Q: The target is a UPF0033 domain-containing protein from Bacteroidales: MITVDTCGTTAYSPLIPAIKAICEAPFGETLEIIMNHADAFQDLKEYLSEQSIGFREIYDGEQMTLQFTINEKF

The starting nanobody, numbered sequentially along its chain, is: EVQLLESGGGEVQPGGSLRLSCAASGFTFSENIMSWYRQAPGKQREWVSVILDDGSAFYAESVKGRFTISRDNAKNTLYLQMSSLRAEDTAVYYCAKEPSESRPDDDYWGQGTLVTVKP

Predicted complex (target, then binder):
């Protein structure tokens, strides 16, 4: 499982490191994306839904986490 | 060498539209995540939009529904279609190649193109 914590990022958007991890992860890899921006979190959920990727949401105060697996048929 | 050249900026009235272009060279355009950023006078540079290599796009909340990012991989060109422009959209707009995981400090930016929305 690859963990991407965007909460401490100095990037202009927490979506950028999350998107890079998704694009670079091998098929079958499980990702955990940790965010503290609700708008970005919602956008990422919508993206995963559009890709038909199931995900688990975990909320802990201001910290929001998505867990999902990069699934692709060979 | 990575080169990014923005164009299409100009003056426009509120509610108007503009299409920005970014000509890219020196890297495999189709395999890279591309972004638009903007910087208004006296403000920090802010992210506007990103497009993935599969064509999926994300937008800053302030521009959702008004701006559309797109890419033409055959022409190595990134676009930003801006509609319903507001005074707060006045800024220098920058095209950017986002760094890869193996080279996180490898940001590349164009010189920018000025968009002015006159009240």
């Amino acid at each position: 499982m690859i963990t991407v914590d965007t909460c401490g990022t100095t990037a202009y958007s927490p979506l950028i490191p999350a998107i890079k991890a998704i694009c670079e992860a091998p098929f079958g890899e499980t990702l955990e994306i940790i965010m503290n921006h609700a708008d970005a979190f919602q956008d990422l959920k919508e993206y995963l839904s559009e890709q038909s990727i199931g995900f688990r949401e975990i909320y802990d105060g201001e910290q929001m986490t998505l867990q999902f697996t990069i699934n692709e048929k060979f | 060498e990575v080169q990014l050249l923005e164009s299409g900026g100009g003056e426009v009235q509120p509610g108007g539209s503009l299409r920005l272009s970014c000509a890219a060279s020196g890297f495999t355009f189709s395999e890279n995540i591309m972004s638009w950023y903007r910087q208004a006078p006296g403000k920090q540079r802010e992210w506007v939009s990103v497009i993935l290599d599969d064509g999926s796009a994300f937008y800053a909340e302030s521009v959702k529904g008004r701006f559309t990012i797109s890419r033409d991989n055959a022409k190595n060109t990134l676009y930003l279609q801006m509609s319903s422009l507001r005074a707060e959209d006045t800024a220098v707009y920058y095209c950017a190649k986002e760094p890869s995981e193996s080279r996180p400090d490898d940001d590349y930016w164009g010189q920018g193109t000025l968009v002015t929305v006159k009240p």

A: All structures and binding outcomes here are predictions, not measurements.

Q: What do the binder mutations I33L and S102D do?

A: They are expected to enhance affinity, and this design becomes the parent. In CDR1, I33 rests on target K20, while L33 also reaches target I19. Binder W47 and E61 gain contacts with target I16 and D39, respectively. Position 102 in CDR3 has no steady partner before or after, so leucine's hydrophobic fit is the likelier cause, though it isn't isolated.

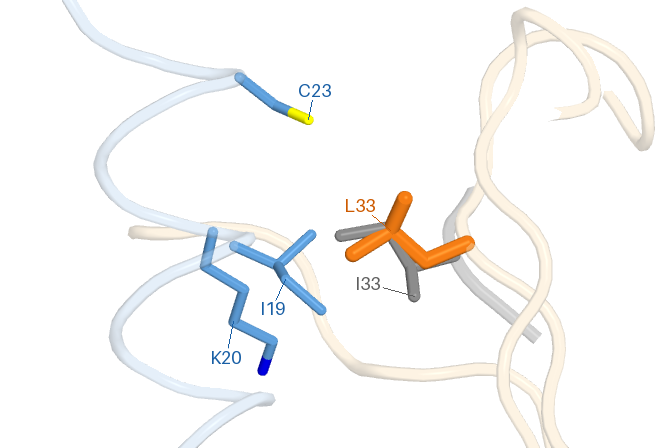
I33L beside target I19, K20 and C23, with the old side chain gray, the new orange and the target blue. In every panel, a dashed line is a polar contact in that particular model; the text goes by what most predictions agree on, which may be fewer bonds.

Q: What about L33F with L52F?

A: The design ranks far lower, and its placement on the target is uncertain. The parent's L52, in CDR2, nestles against target I19, C23 and Y47, sharing I19 with L33. Two aromatic rings may overcrowd that patch.

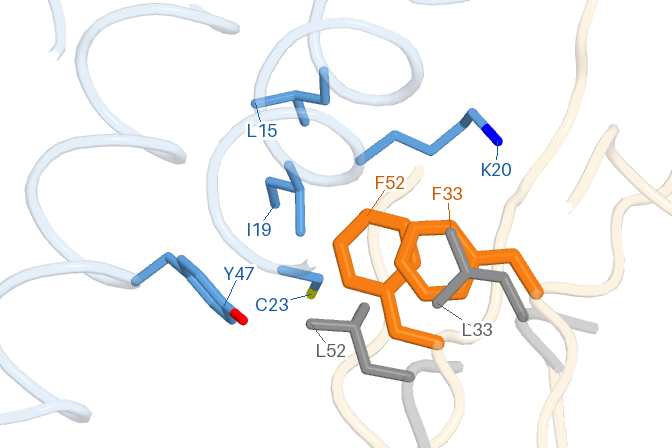
L52F and L33F with target L15, I19, K20, C23 and Y47.

Q: And L33E with Y59L?

A: Predicted affinity falls steeply, leaving no reliable complex. Glutamate might pair with target K20, but it also brings charge toward the hydrophobic I19. Binder Y59 in CDR2 only grazes target D43, though its ring could support the fold.

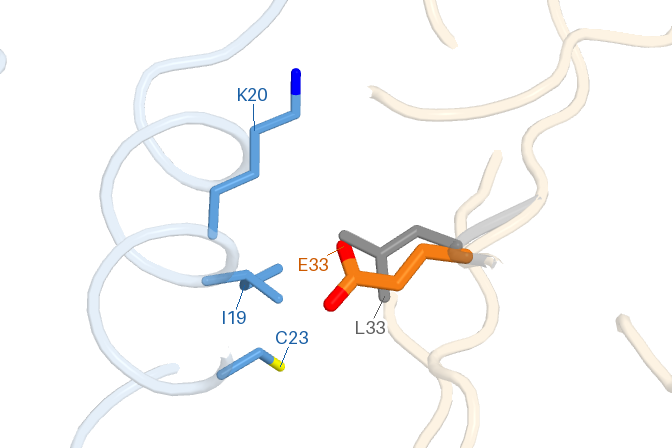
L33E laid onto the parent's pose, near target I19, K20 and C23.

Q: How do D54T, F58W and P99W fare?

A: Computed binding goes down sharply, with no dependable binding mode. In the parent's CDR2, F58 sits among target L15, I19, D43 and Y47, while D54 skims Y47 and Q51. In CDR3, P99 makes a backbone hydrogen bond to target K20. Either tryptophan could be too bulky.

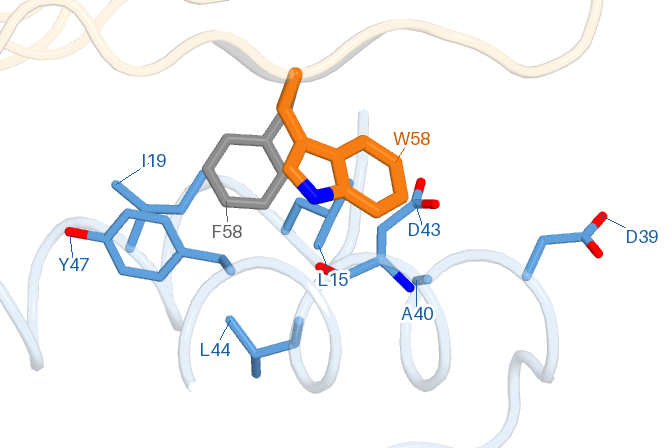
F58W laid onto the parent's pose, amid target L15, I19, D43 and Y47.

Q: What happens with V50Y and Y59N?

A: This CDR2 pair ranks far lower and cannot be placed with confidence. The binder's small V50 meets target I16, where tyrosine probably lacks room. Losing the Y59 ring may also contribute.

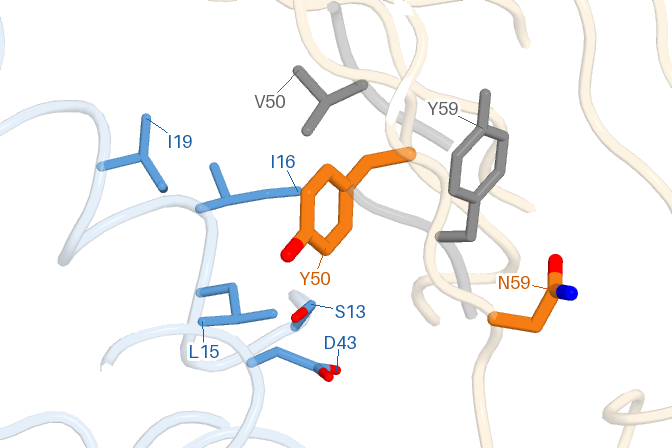
V50Y and Y59N near target L15, I16 and D43.

Q: And S56T with P99Y?

A: Predicted affinity falls. Binder position 56, in CDR2, lies against target Y47 as either serine or threonine. Binder Y99, however, loses the backbone hydrogen bond to target K20 and merely brushes it, making P99Y the stronger suspect.

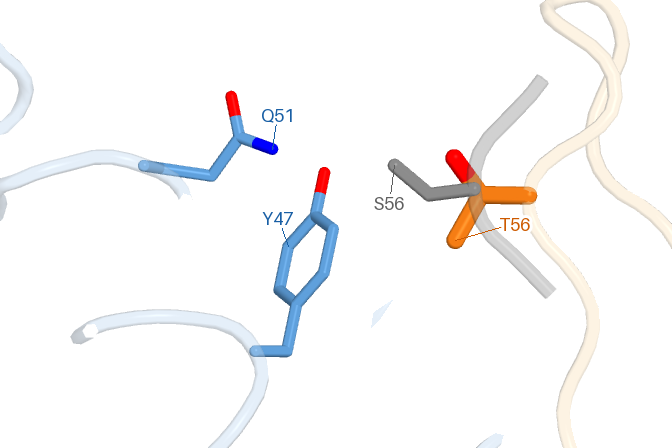
S56T beside target Y47 and Q51.

Q: What does a round of S35Q, L52Y and E101R give?

A: It is expected to reduce affinity greatly, and no trustworthy pose emerges. Arginine would remove the repulsion between CDR3's E101 and target E24, although those two also share a backbone hydrogen bond. Any benefit may be outweighed by enlarging binder L52, or CDR1's S35 at the edge of target I16.

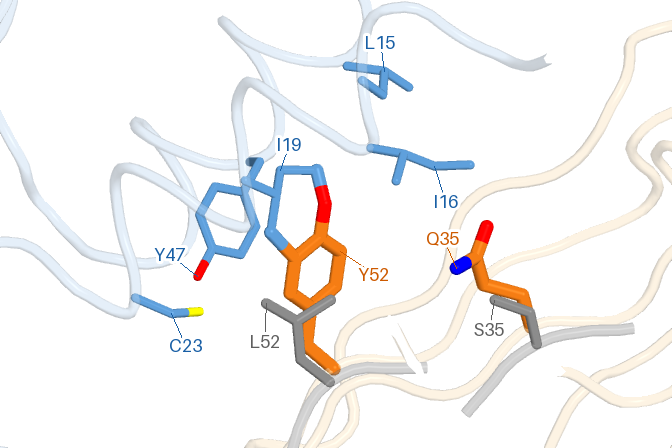
L52Y and S35Q with target I16, I19, C23 and Y47.

Q: How about L33P, S100G and D102G?

A: Computed binding goes far down, and the complex is unresolved. Proline would give up leucine's reach to target I19 and K20. Binder S100 and D102 hardly engage the target, but two glycines could loosen CDR3.

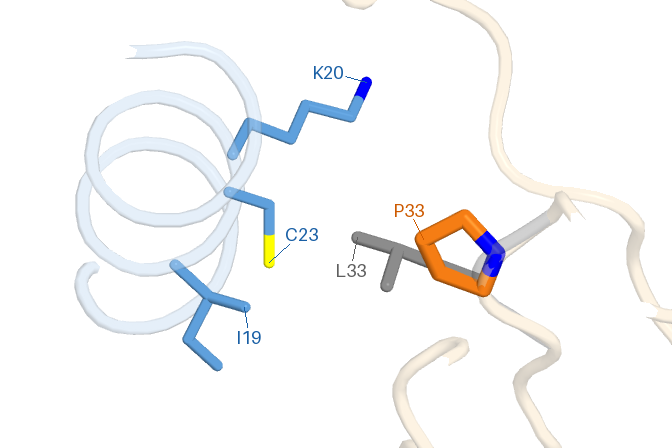
L33P laid onto the parent's pose, near target I19, K20 and C23.

Q: And F58I, Y59K and E98Y?

A: The variant ranks far lower, with no credible placement. Isoleucine probably cannot cover the broad patch under the F58 ring. CDR3's E98 also leans on target I16 in the parent, so the blame may be shared.

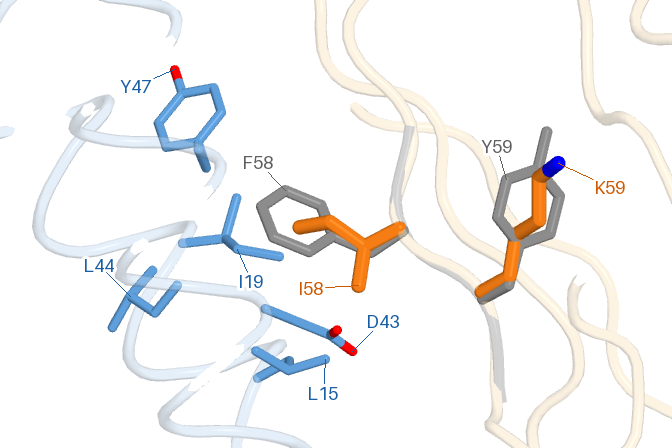
F58I and Y59K laid onto the parent's pose, by target L15, I19, D43 and Y47.

Q: What comes of L52V, S56T and E98V?

A: Predicted affinity falls. Binder V52 scarcely reaches target I19 and C23, V98 only skims target I16 and K20, and framework W109 loses target Y12. Binder T56 keeps its contact with target Y47. The valines appear too short to maintain the packing.

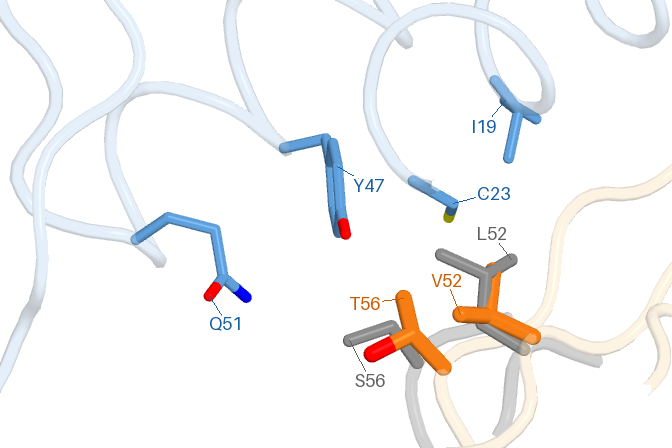
L52V and S56T with target I19, C23, Y47 and Q51.

Q: What about E98W with S100H?

A: Computed binding is essentially unchanged, so the parent stays. Binder W98 covers target I16 and K20, L33 gains target C23, and H100 just grazes target E24, as serine does. However, binder V50 loses target I16 and P99 loses its hydrogen bond to K20. The gains and losses plausibly cancel.

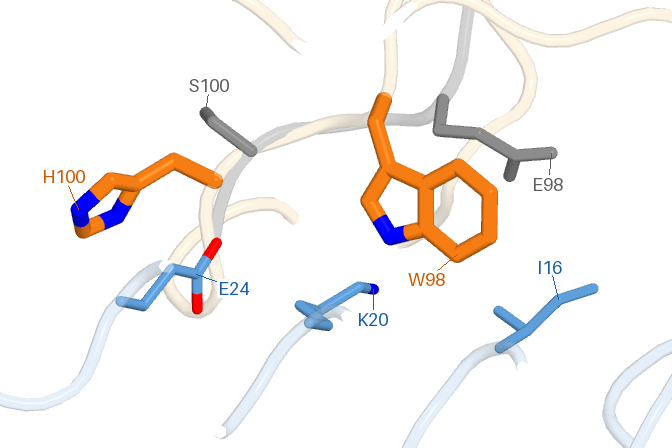
E98W and S100H near target I16, K20 and E24.

Q: And P99T with D107N?

A: Predicted affinity rises sharply, giving a new parent. T99 keeps the backbone hydrogen bond to target K20, and position 107 still has no steady partner. Elsewhere in CDR3, E101 gains a backbone hydrogen bond to target K20 and P104 settles on target A11 and Y12, while E98 loses its packing on I16. Removing a rigid proline, a negative charge or both may let the loop fit better.

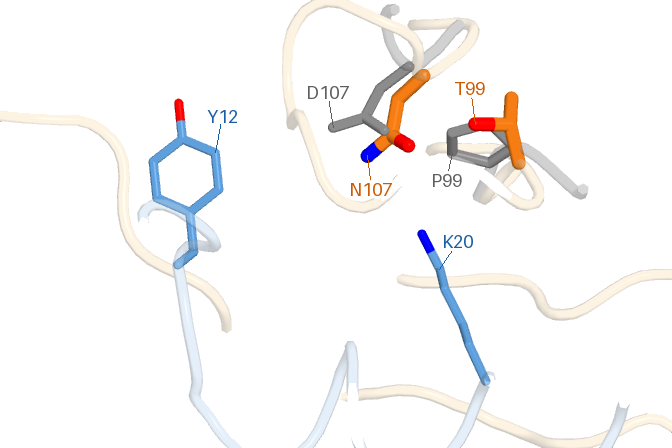
P99T and D107N with target Y12 and K20.

Q: How do L33P, D54E and S56L fare?

A: They rank far lower, without a reliable pose. In this parent, L33 and D54 touch the target only lightly, while S56 lies against target Y47. Proline may distort CDR1, or leucine may crowd that tyrosine.

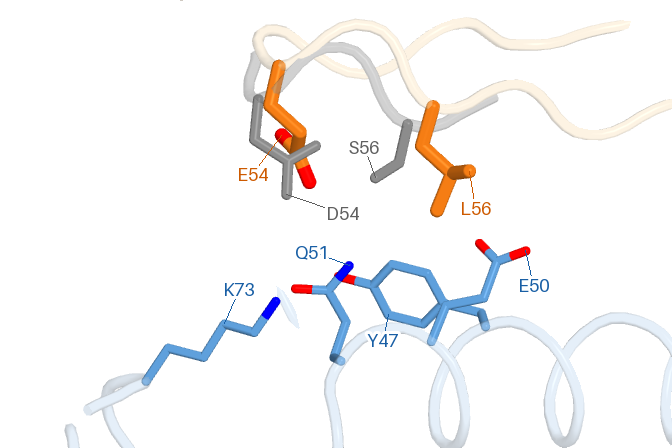
S56L and D54E near target Y47, E50, Q51 and K73.

Q: What about D53P, E101M and R103D?

A: Computed binding goes up, and all three are carried forward. Binder M101 keeps the backbone hydrogen bond to target K20, D103 brushes target T10, and position 53 in CDR2 still lacks a steady contact. Binder L33 firms up against target I19 and K20, and W47 gains target Y12, though P104 loses A11. The benefit may be indirect, and the contacts don't single out a mutation.

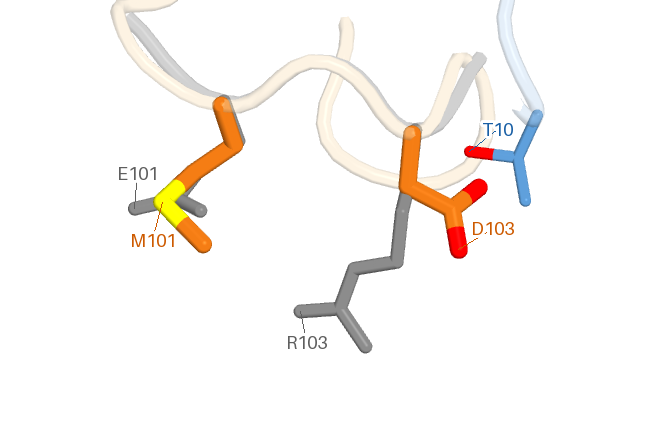
E101M and R103D with target T10.

Q: And V50I, F58L and E98A?

A: These are expected to reduce affinity greatly, and the binding mode becomes uncertain. In the current parent, E98 lies against target I16 and K20 and forms a salt bridge with the lysine, which alanine cannot do. The other two mutations keep hydrophobic character but change shape, which may matter too.

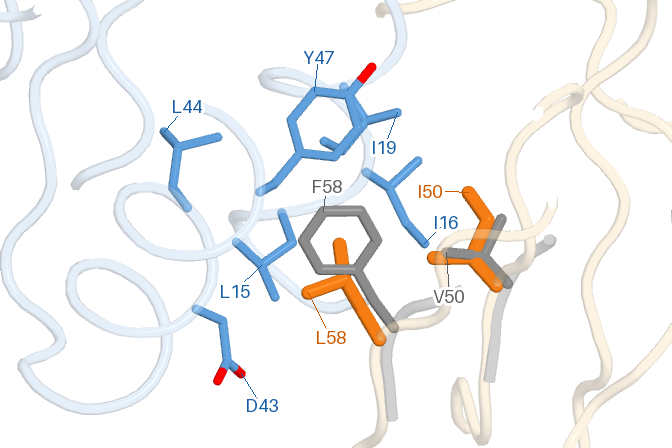
F58L and V50I among target L15, I16, I19, D43 and Y47.

Q: What do L33Y and S56D do?

A: Predicted affinity falls a long way. Binder Y33 meets target C23 instead of I19 and K20, and D56 sits near the likewise negative target E50. Binder D102 also loses the contact it has with target P17 in the parent. Displaced packing and charge repulsion are both plausible causes.

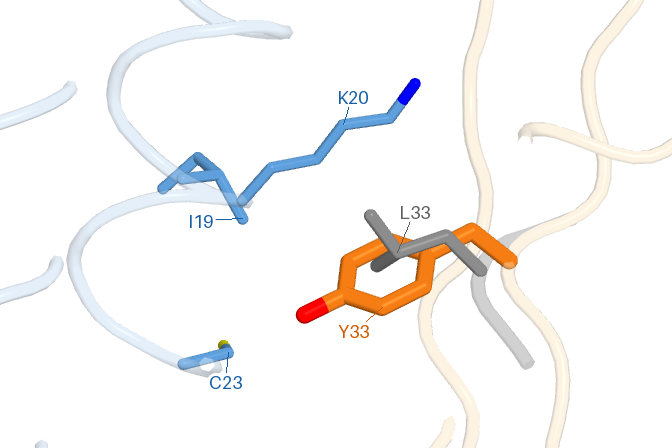
L33Y beside target I19, K20 and C23.

Q: How about L52D, S56K and E98K?

A: The design ranks far lower, with no convincing complex. D52 would put charge against target I19, C23 and Y47, and K98 would turn the salt bridge with target K20 into repulsion. The effect of S56K cannot be separated out.

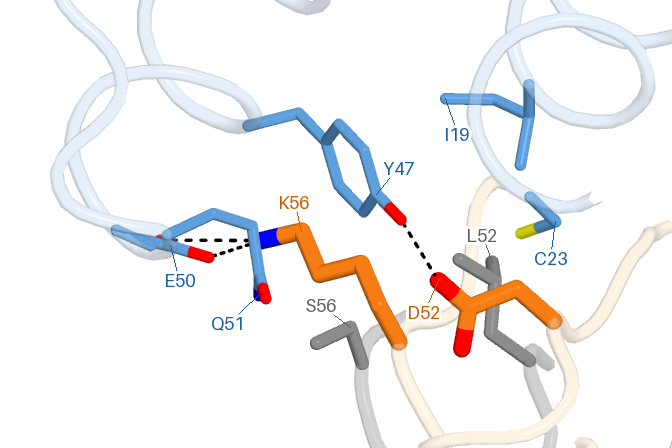
L52D and S56K near target I19, C23, Y47 and E50.

Q: And M101P with D102S?

A: Computed binding goes down. Binder P101 touches target P17 and K20 but loses the backbone hydrogen bond, perhaps because proline has no amide hydrogen and restricts the loop. Binder S102 leaves target P17 and only grazes T10.

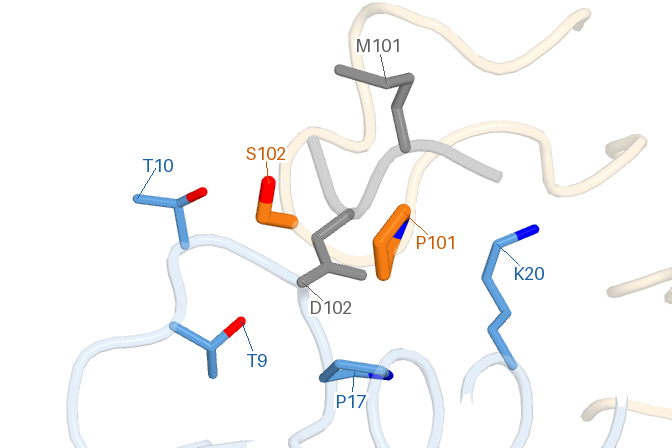
D102S and M101P with target T9, T10, P17 and K20.

Q: What happens with S35R and Y59F?

A: Predicted affinity falls steeply, and the pose is undetermined. Y59F removes just a hydroxyl from a residue that skims target D43. S35R seems more disruptive, as it puts a long, positive side chain near the target's hydrophobic I16.

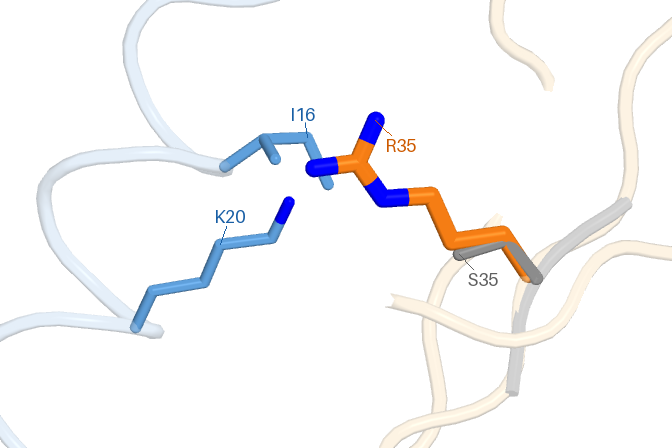
S35R laid onto the parent's pose, near target I16 and K20.

Q: Which design ranks highest overall?

A: The one carrying I33L, D53P, P99T, E101M, S102D, R103D and D107N. It ranks far higher than the start, and its interface is predicted with confidence: EVQLLESGGGEVQPGGSLRLSCAASGFTFSENLMSWYRQAPGKQREWVSVILPDGSAFYAESVKGRFTISRDNAKNTLYLQMSSLRAEDTAVYYCAKETSMDDPDDNYWGQGTLVTVKP

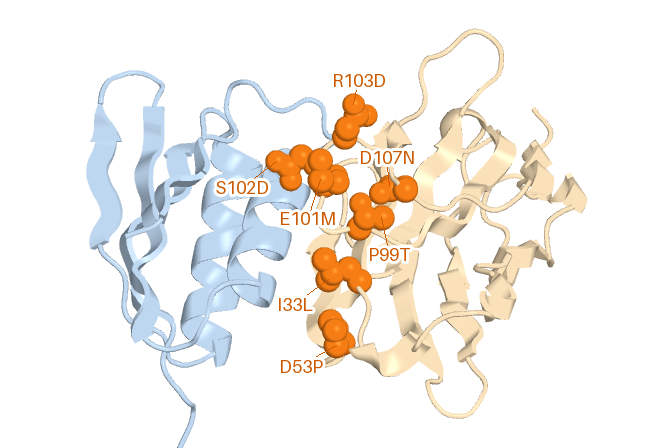
The final complex, with the target pale blue, the binder pale orange and the mutated side chains as orange spheres.

Q: What does this target want from a binder?

A: The predictions favor closely fitted hydrophobic cover for the target's helical L15, I16, I19, C23 and Y47. On the binder, that means leucines at 33 and 52, valine at 50 and phenylalanine at 58, with small serines at 35 and 56. Framework Y37, R45 and W47 gather around target Y12, and binder K64 forms a salt bridge with target D43.

In CDR3, they favor a loop that holds target K20 through a salt bridge from E98 and backbone hydrogen bonds from T99 and M101, while D102 and P104 rest on target P17 and Y12.

They disfavor aromatic or acidic residues at binder positions 33 and 52, proline at 33 or 101, bulky residues at 35, 50 or 99, an acid at 56, and replacement of F58. Because these mutations all come in combinations, each individual preference remains an inference.